The surface that the binder covered on molybdenum cofactor guanylyltransferase, from the Alteromonas/Salinimonas group, comprised one face of a helix, a neighbouring strand and loops, and the C-terminal tail.

Target sequence: MLHGVVLAGGQSRRMGQDKAMMQYKGNTLIQCASKILRSAGCQEILVSRNEDGYVGDKIPHVGPLGGVHGVLTFLGENKKSANAELLVLPVDMPLMLPTFLSAMVNYGRAQKRACYVRSRFMPFYMPIEKNTIPTLEDYLIEKNKRRVVGFLKSINALTFENLYDDNTKNSQWLNVNSPSDWPKEYGSI

The starting design was a three-helix minibinder of 65 residues: MTEREKLEKMLVLLKKIHADMIRKGYSLSRIEIVKAMIADTEKILETGEGDGEQLINFYRFLFQN

Folding the sequences together gives this model.
Amino acid sequence: MLHGVVLAGGQSRRMGQDKAMMQYKGNTLIQCASKILRSAGCQEILVSRNEDGYVGDKIPHVGPLGGVHGVLTFLGENKKSANAELLVLPVDMPLMLPTFLSAMVNYGRAQKRACYVRSRFMPFYMPIEKNTIPTLEDYLIEKNKRRVVGFLKSINALTFENLYDDNTKNSQWLNVNSPSDWPKEYGSI
Amino acid sequence: MTEREKLEKMLVLLKKIHADMIRKGYSLSRIEIVKAMIADTEKILETGEGDGEQLINFYRFLFQN
């Protein structure tokens, strides 16, 4: 079962602003992210946020991986982690394309490995395995590391295409600076 | 052209693009993107479920920019 995870706590509050409750086209950013994840094929949506009604962190003050750990622990406690998968999306990407996410999930499934967007590290896809929680806890607690890419590399994650401009402050702009990456000769619609 | 006519044309083009990308050895991740677009286009044409406008815009972004 593919679980969609909205990261709505740590990174959205870094600048003292609650971006998760901001609105875009009449929906909160949490609602936008949840809709994107459902359209990408997620059967259940979990929102990581340290407030009532959401999935809270179990390990405090460890950044976005604390949210991921909280969701993994929640699924384990509810007997929902067998044959389960995560698709993790930060709340601040309201223009993320569901088709792109579903392609990333299908790529990770075909390779039987986690995968993440090249040079951005989020969003990412990850299968849940028996060693997933212990590996993440070792990374956060024993190794005292916080970076998402470090964890993804420790579980041998693959990279996936980056179609989004790294220089923009929002995700509405896709990366168009590599025309040779895609065939162009097939005509207009 | 109607949205349905655009989707039908896009499906034909995506299948050609997919075959060409495989033959030319494009990355598996790019091939998966085109496969997902084909699957979503087929679903919309068959069931009416999905966002055809979003797929058309994504096609234009990737192949017509």

All structures here were computed, and every effect on binding was judged from a model's assessment of the interface, with nothing measured. Each step modified the best design so far, called the reference.

The first replacement was D40E in binder helix 2, where the aspartate had hydrogen-bonded to target Thr99. Predicted affinity rose sharply, and the variant became the reference. Glu40 only grazed Thr99, while binder Arg30 gained a hydrogen bond to the backbone of target Asp181. The benefit may have been indirect, since the local contacts did not explain it.

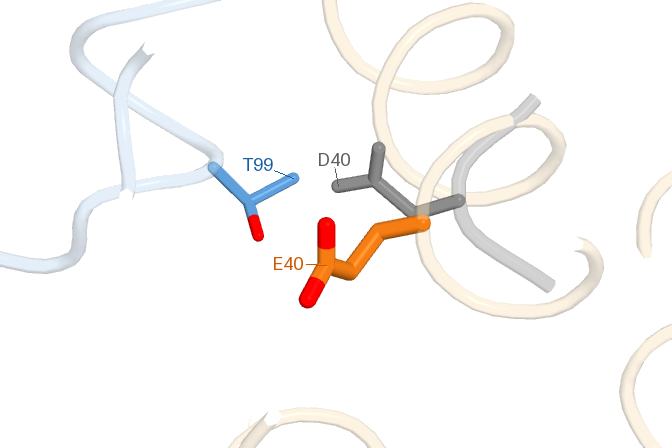
D40E beside target Thr99, with the old side chain gray, the new one orange and target residues blue. In every panel, a dashed line is a polar contact in that particular model; the discussion ignores those that don't recur across predictions.

Next came D20F, Y26L and L62M. Asp20 had hydrogen-bonded to target Tyr186, Tyr26 had rested on Pro183, and Leu62 had contacted Leu163, Pro179, Trp182 and Lys184. The variant ranked far lower. The binder shifted, putting Phe20 against target Trp182, Pro183 and Tyr186, Leu26 against Leu174, and Met62 against Leu163 and Trp173. Binder Met21 lost Trp182 and Pro183, perhaps displaced by the new ring.

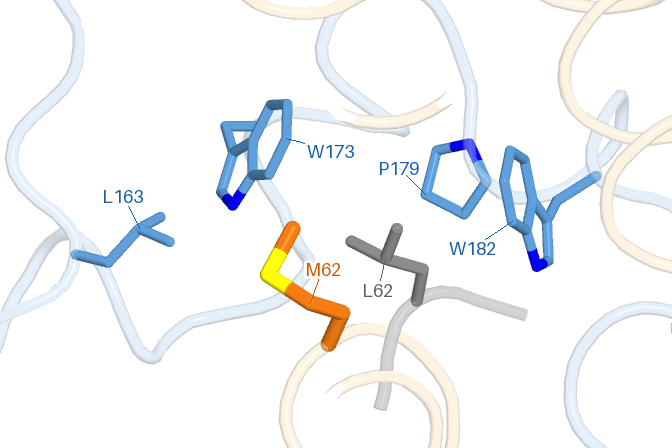
L62M with target Leu163, Trp173, Pro179 and Trp182.

F61M replaced a helix 3 ring that lay along the target loop from Leu174 to Pro179. Predicted affinity was essentially unchanged, and the reference stayed. Met61 reached target Trp173 instead, suggesting that a flexible hydrophobic chain could stand in for the ring.

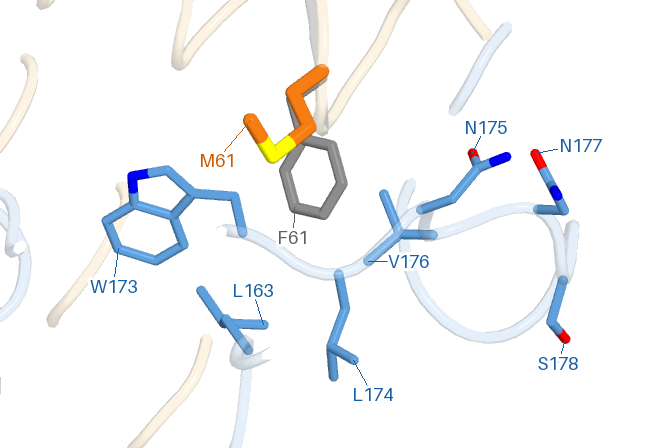
F61M beside target Leu163 and Trp173 through Ser178.

S29N, E40V and F63Y were tried together. Ser29 had hydrogen-bonded to target Glu161 beside Tyr107 and Phe160, Glu40 had grazed Thr99, and Phe63 had covered Trp182 and Pro183. The set was predicted to weaken binding greatly. The binder could not be placed reliably, leaving the cause unresolved.

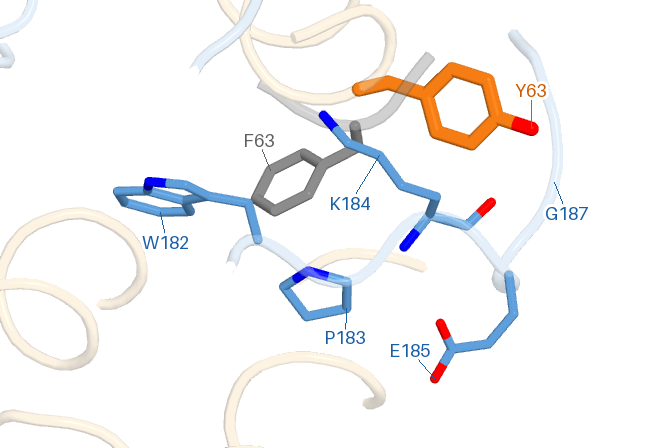
F63Y, overlaid on the reference pose, near target Trp182, Pro183 and Lys184.

K16P and D20T altered two helix 1 residues that leaned on target Tyr186. Predicted affinity fell steeply. Pro16 still touched the tyrosine and Thr20 kept the hydrogen bond, so the cost may have lain in the helix itself: proline lacks the amide hydrogen a helix needs, and branched threonine is a poor helix former.

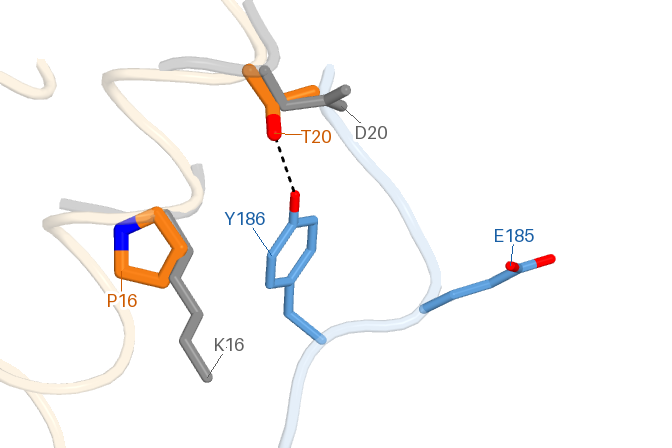
K16P and D20T with target Glu185 and Tyr186.

In helix 3, I56K and R60K replaced residues that held the target's terminal Ile189, with Arg60 also bonding to its backbone. This pair ranked far lower. Lys56 found no lasting partner and Lys60 hardly reached Ile189. Lysine probably reproduced neither isoleucine's compact nonpolar surface nor arginine's hydrogen-bonding geometry.

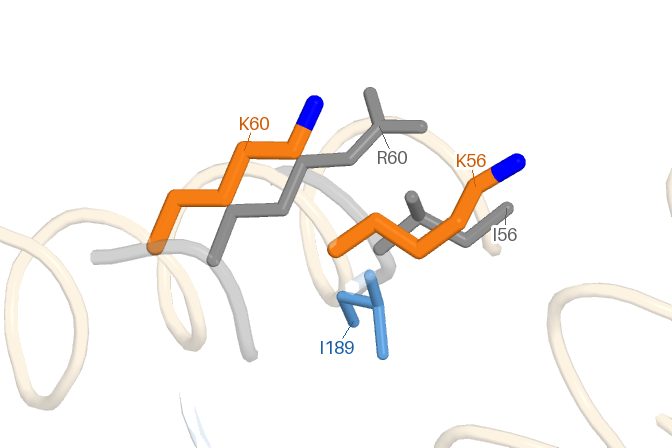
I56K and R60K around target Ile189.

The following step combined I17P, R30E and N65M. Ile17 had touched target Tyr186, Arg30 had formed a salt bridge with Glu161 and contacted Asp181 and Trp182, and Asn65 had brushed Ser178 and Lys184. These were expected to reduce affinity severely, and no dependable pose emerged. A proline within a helix and an acid facing acidic partners were both plausible causes.

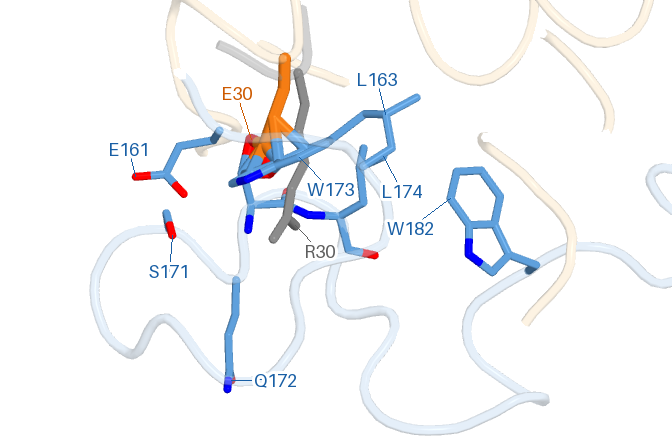
R30E with target Glu161, Leu163, Trp173 and Trp182.

D20E lengthened the acid bonded to target Tyr186, while L28F enlarged a residue lying on Tyr107 and Gln111. Predicted affinity dropped markedly. Phe28 added target Ala110, but Glu20 touched Tyr186 without the hydrogen bond. Losing that bond may have mattered, although the replacements were not separated.

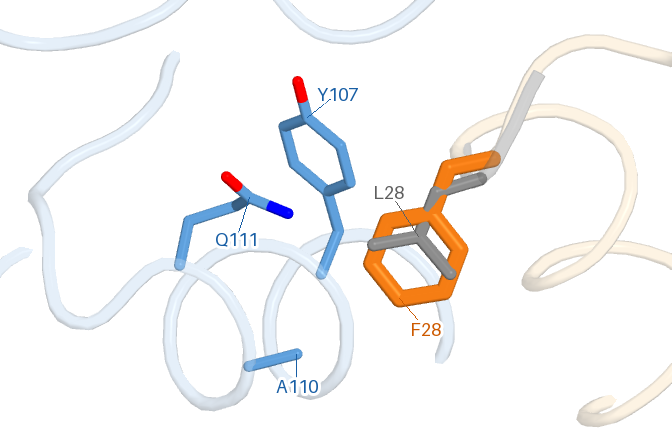
L28F against target Tyr107, Ala110 and Gln111.

L28Q, L62M and Q64L followed. Leu28 had sat on target Tyr107 and Gln111, Leu62 among Leu163, Pro179 and Trp182, and Gln64 against Ser188, bonded to the Ile189 backbone. The variant ranked far lower and had no trustworthy placement. Both designs carrying Met62 had fared badly, but always with other replacements.

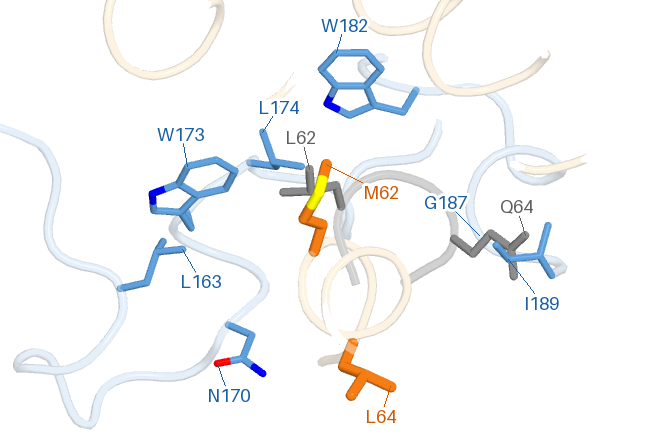
L62M and Q64L with target Leu163, Trp173, Trp182 and Ile189.

M10L and L13Q changed helix 1 residues that touched target Ile189 and Gly187, respectively. They were predicted to weaken binding. Gln13 reached Ile189, but Leu10 nearly lost it, and binder Arg60 and Gln64 also gave up interactions there. A looser hold on the target's terminus was a likely reason.

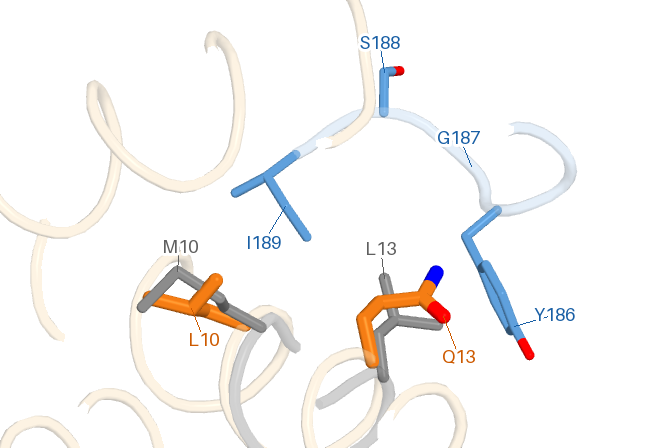
M10L and L13Q along target Tyr186 through Ile189.

Another step joined A36G, F61R and N65A. Ala36 had faced target Ala103, Phe61 had lined the Leu174 loop, and Asn65 had skimmed Ser178 and Lys184. Predicted affinity fell a long way. The binder adopted a different pose, with Gly36 just reaching target Leu97, Ala65 near Arg118, and Arg61 bonded through its backbone to Ser119 but close to the like-charged Arg120. A floppier helix and a charge at a hydrophobic position may both have disfavoured the original arrangement.

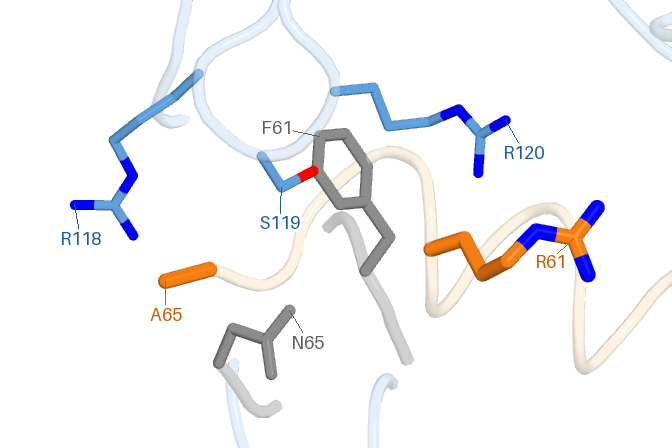
F61R and N65A near target Arg118, Ser119 and Arg120, with the old binder overlaid on the new pose.

Q54F and N65D replaced the glutamine resting on target Leu97 and the lightly engaged terminal asparagine. The pair was expected to reduce affinity greatly. With no reliable pose, contacts could not explain why.

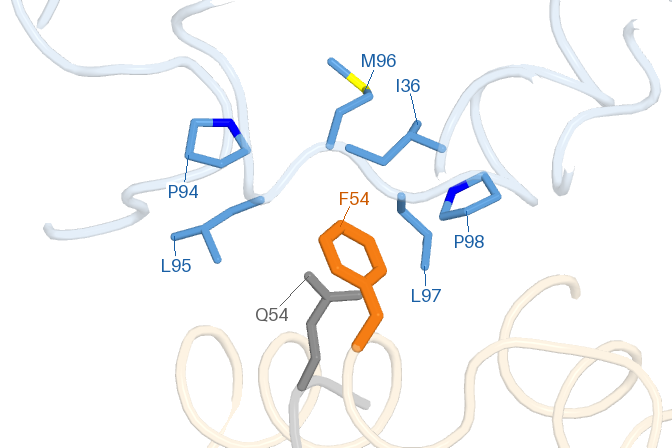
Q54F near target Pro94 through Pro98.

L13Q and F61M were then paired, replacing the leucine on target Gly187 and the ring on the Leu174 loop. Predicted affinity rose, and both entered the reference. Met61 lay against target Trp173 and Leu174, Gln13 only skimmed the tail, and binder Gln64 gained a bond to the Gly187 backbone. Because F61M alone had been neutral, the gain seemed to require Gln13, by itself or in combination, though its faint contacts offered little explanation.

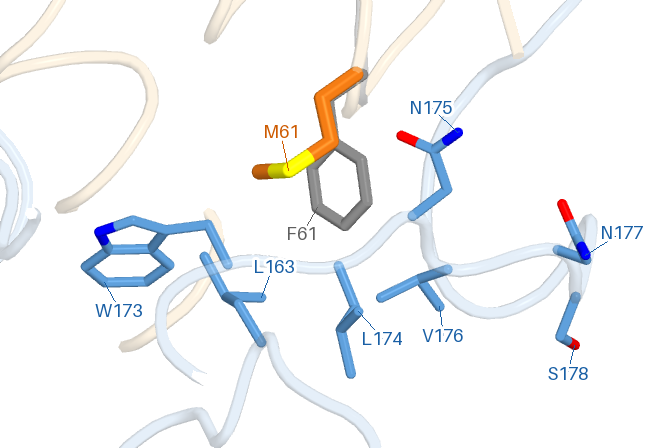
F61M with target Trp173, Leu174 and neighbouring loop residues.

R30N and N65Q changed the arginine that now formed salt bridges with target Glu161 and Asp181, and the asparagine now bonded to Lys184. The variant ranked far lower. Asn30 touched Trp182 and bonded to the Asp181 backbone, but the salt bridges vanished, binder Ser29 and Ile33 lost Glu161, and Gln65 made no stable contact. Together with the R30E variant, this suggested a need for a long, positive side chain at this acidic patch.

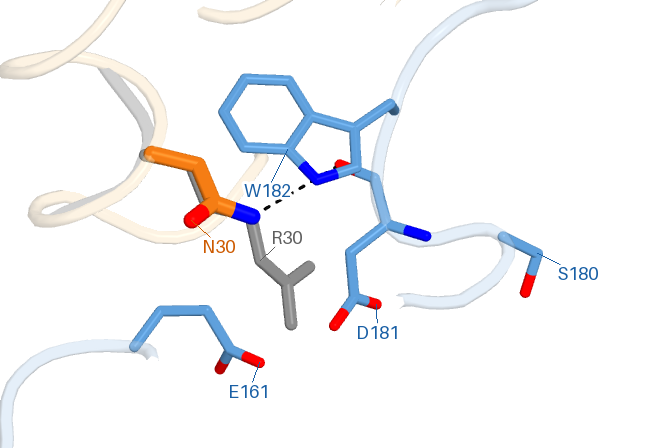
R30N among target Glu161, Ser180, Asp181 and Trp182.

Q13L and E40D restored two starting residues alongside E32Y. Gln13 had skimmed the target's tail, Glu40 had grazed Thr99, and Glu32 had lain on Asn106 and Tyr107. The combination was predicted to strengthen binding and became the reference. Tyr32 extended its contacts to target Ala110, Leu13 met Tyr186, and Asp40 bonded to Thr99 again, while helix 3 recovered contacts with the tail. A broad aromatic ring plausibly suited the helix face, but the three replacements shared the credit.

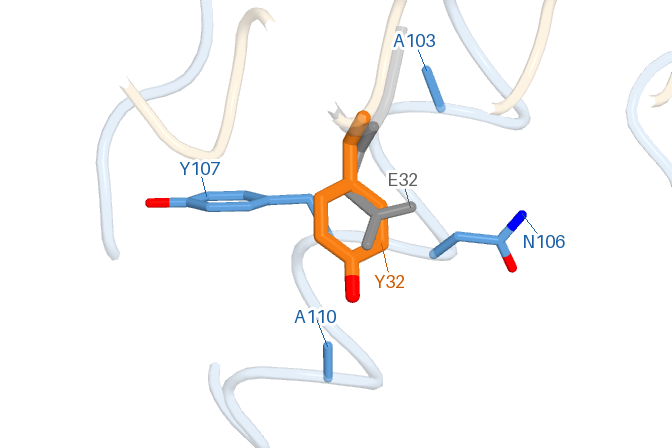
E32Y against target Ala103, Asn106, Tyr107 and Ala110.

A36M and N65R enlarged the alanine facing target Ala103 and the asparagine whose backbone bonded to Lys184. Predicted affinity fell. Met36 added target Ser102, but Arg65 had no steady partner and binder Leu62 also lost its backbone bond to Lys184, losses that may have outweighed the extra packing.

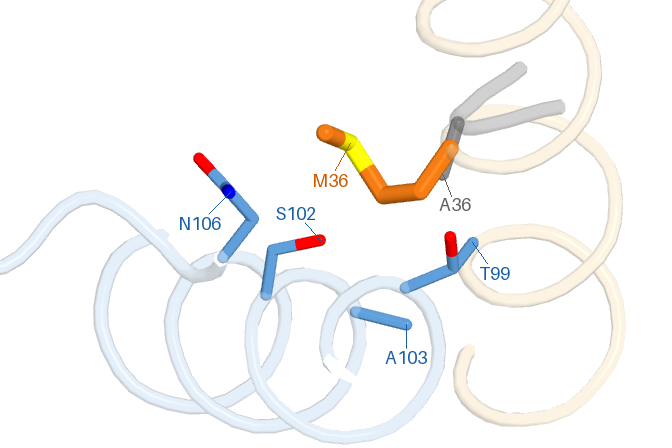
A36M with target Thr99, Ser102, Ala103 and Asn106.

The best design overall came from the Q13L, E32Y and E40D step. It differed from the start only by E32Y and F61M, ranked far higher, and had a confidently predicted interface.

Final sequence: MTEREKLEKMLVLLKKIHADMIRKGYSLSRIYIVKAMIADTEKILETGEGDGEQLINFYRMLFQN

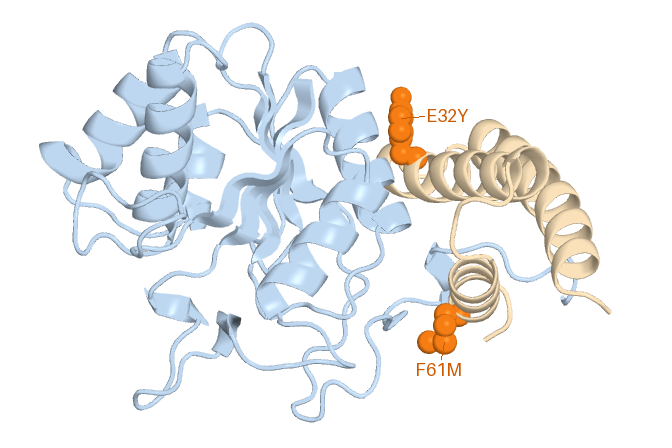
The final complex, with the target pale blue, the binder pale orange and the side chains changed from the start as orange spheres.

Overall, the predictions favoured a binder that held the target's tail between helices 1 and 3. Nonpolar or aromatic binder residues did much of this: Leu13 and Ile17 on Tyr186, Met21, Leu62 and Phe63 around Trp182, and Met10, Ile56 and Tyr59 on Ile189. Binder Asp20, Arg60 and Gln64 added hydrogen bonds, and position 61 accepted methionine or phenylalanine. On helix 2, the favoured pattern was Arg30 at target Glu161 and Asp181, Tyr32 over Tyr107, hydrophobic Ile33 by Phe100 and Phe160, small Ala36, and an acid at 40 whose best length remained unsettled. Variants with helical prolines, charges at binder positions 56 or 61, or no arginine at 30 all ranked far lower, so the predictions argued for avoiding these, although each was tried only alongside other replacements.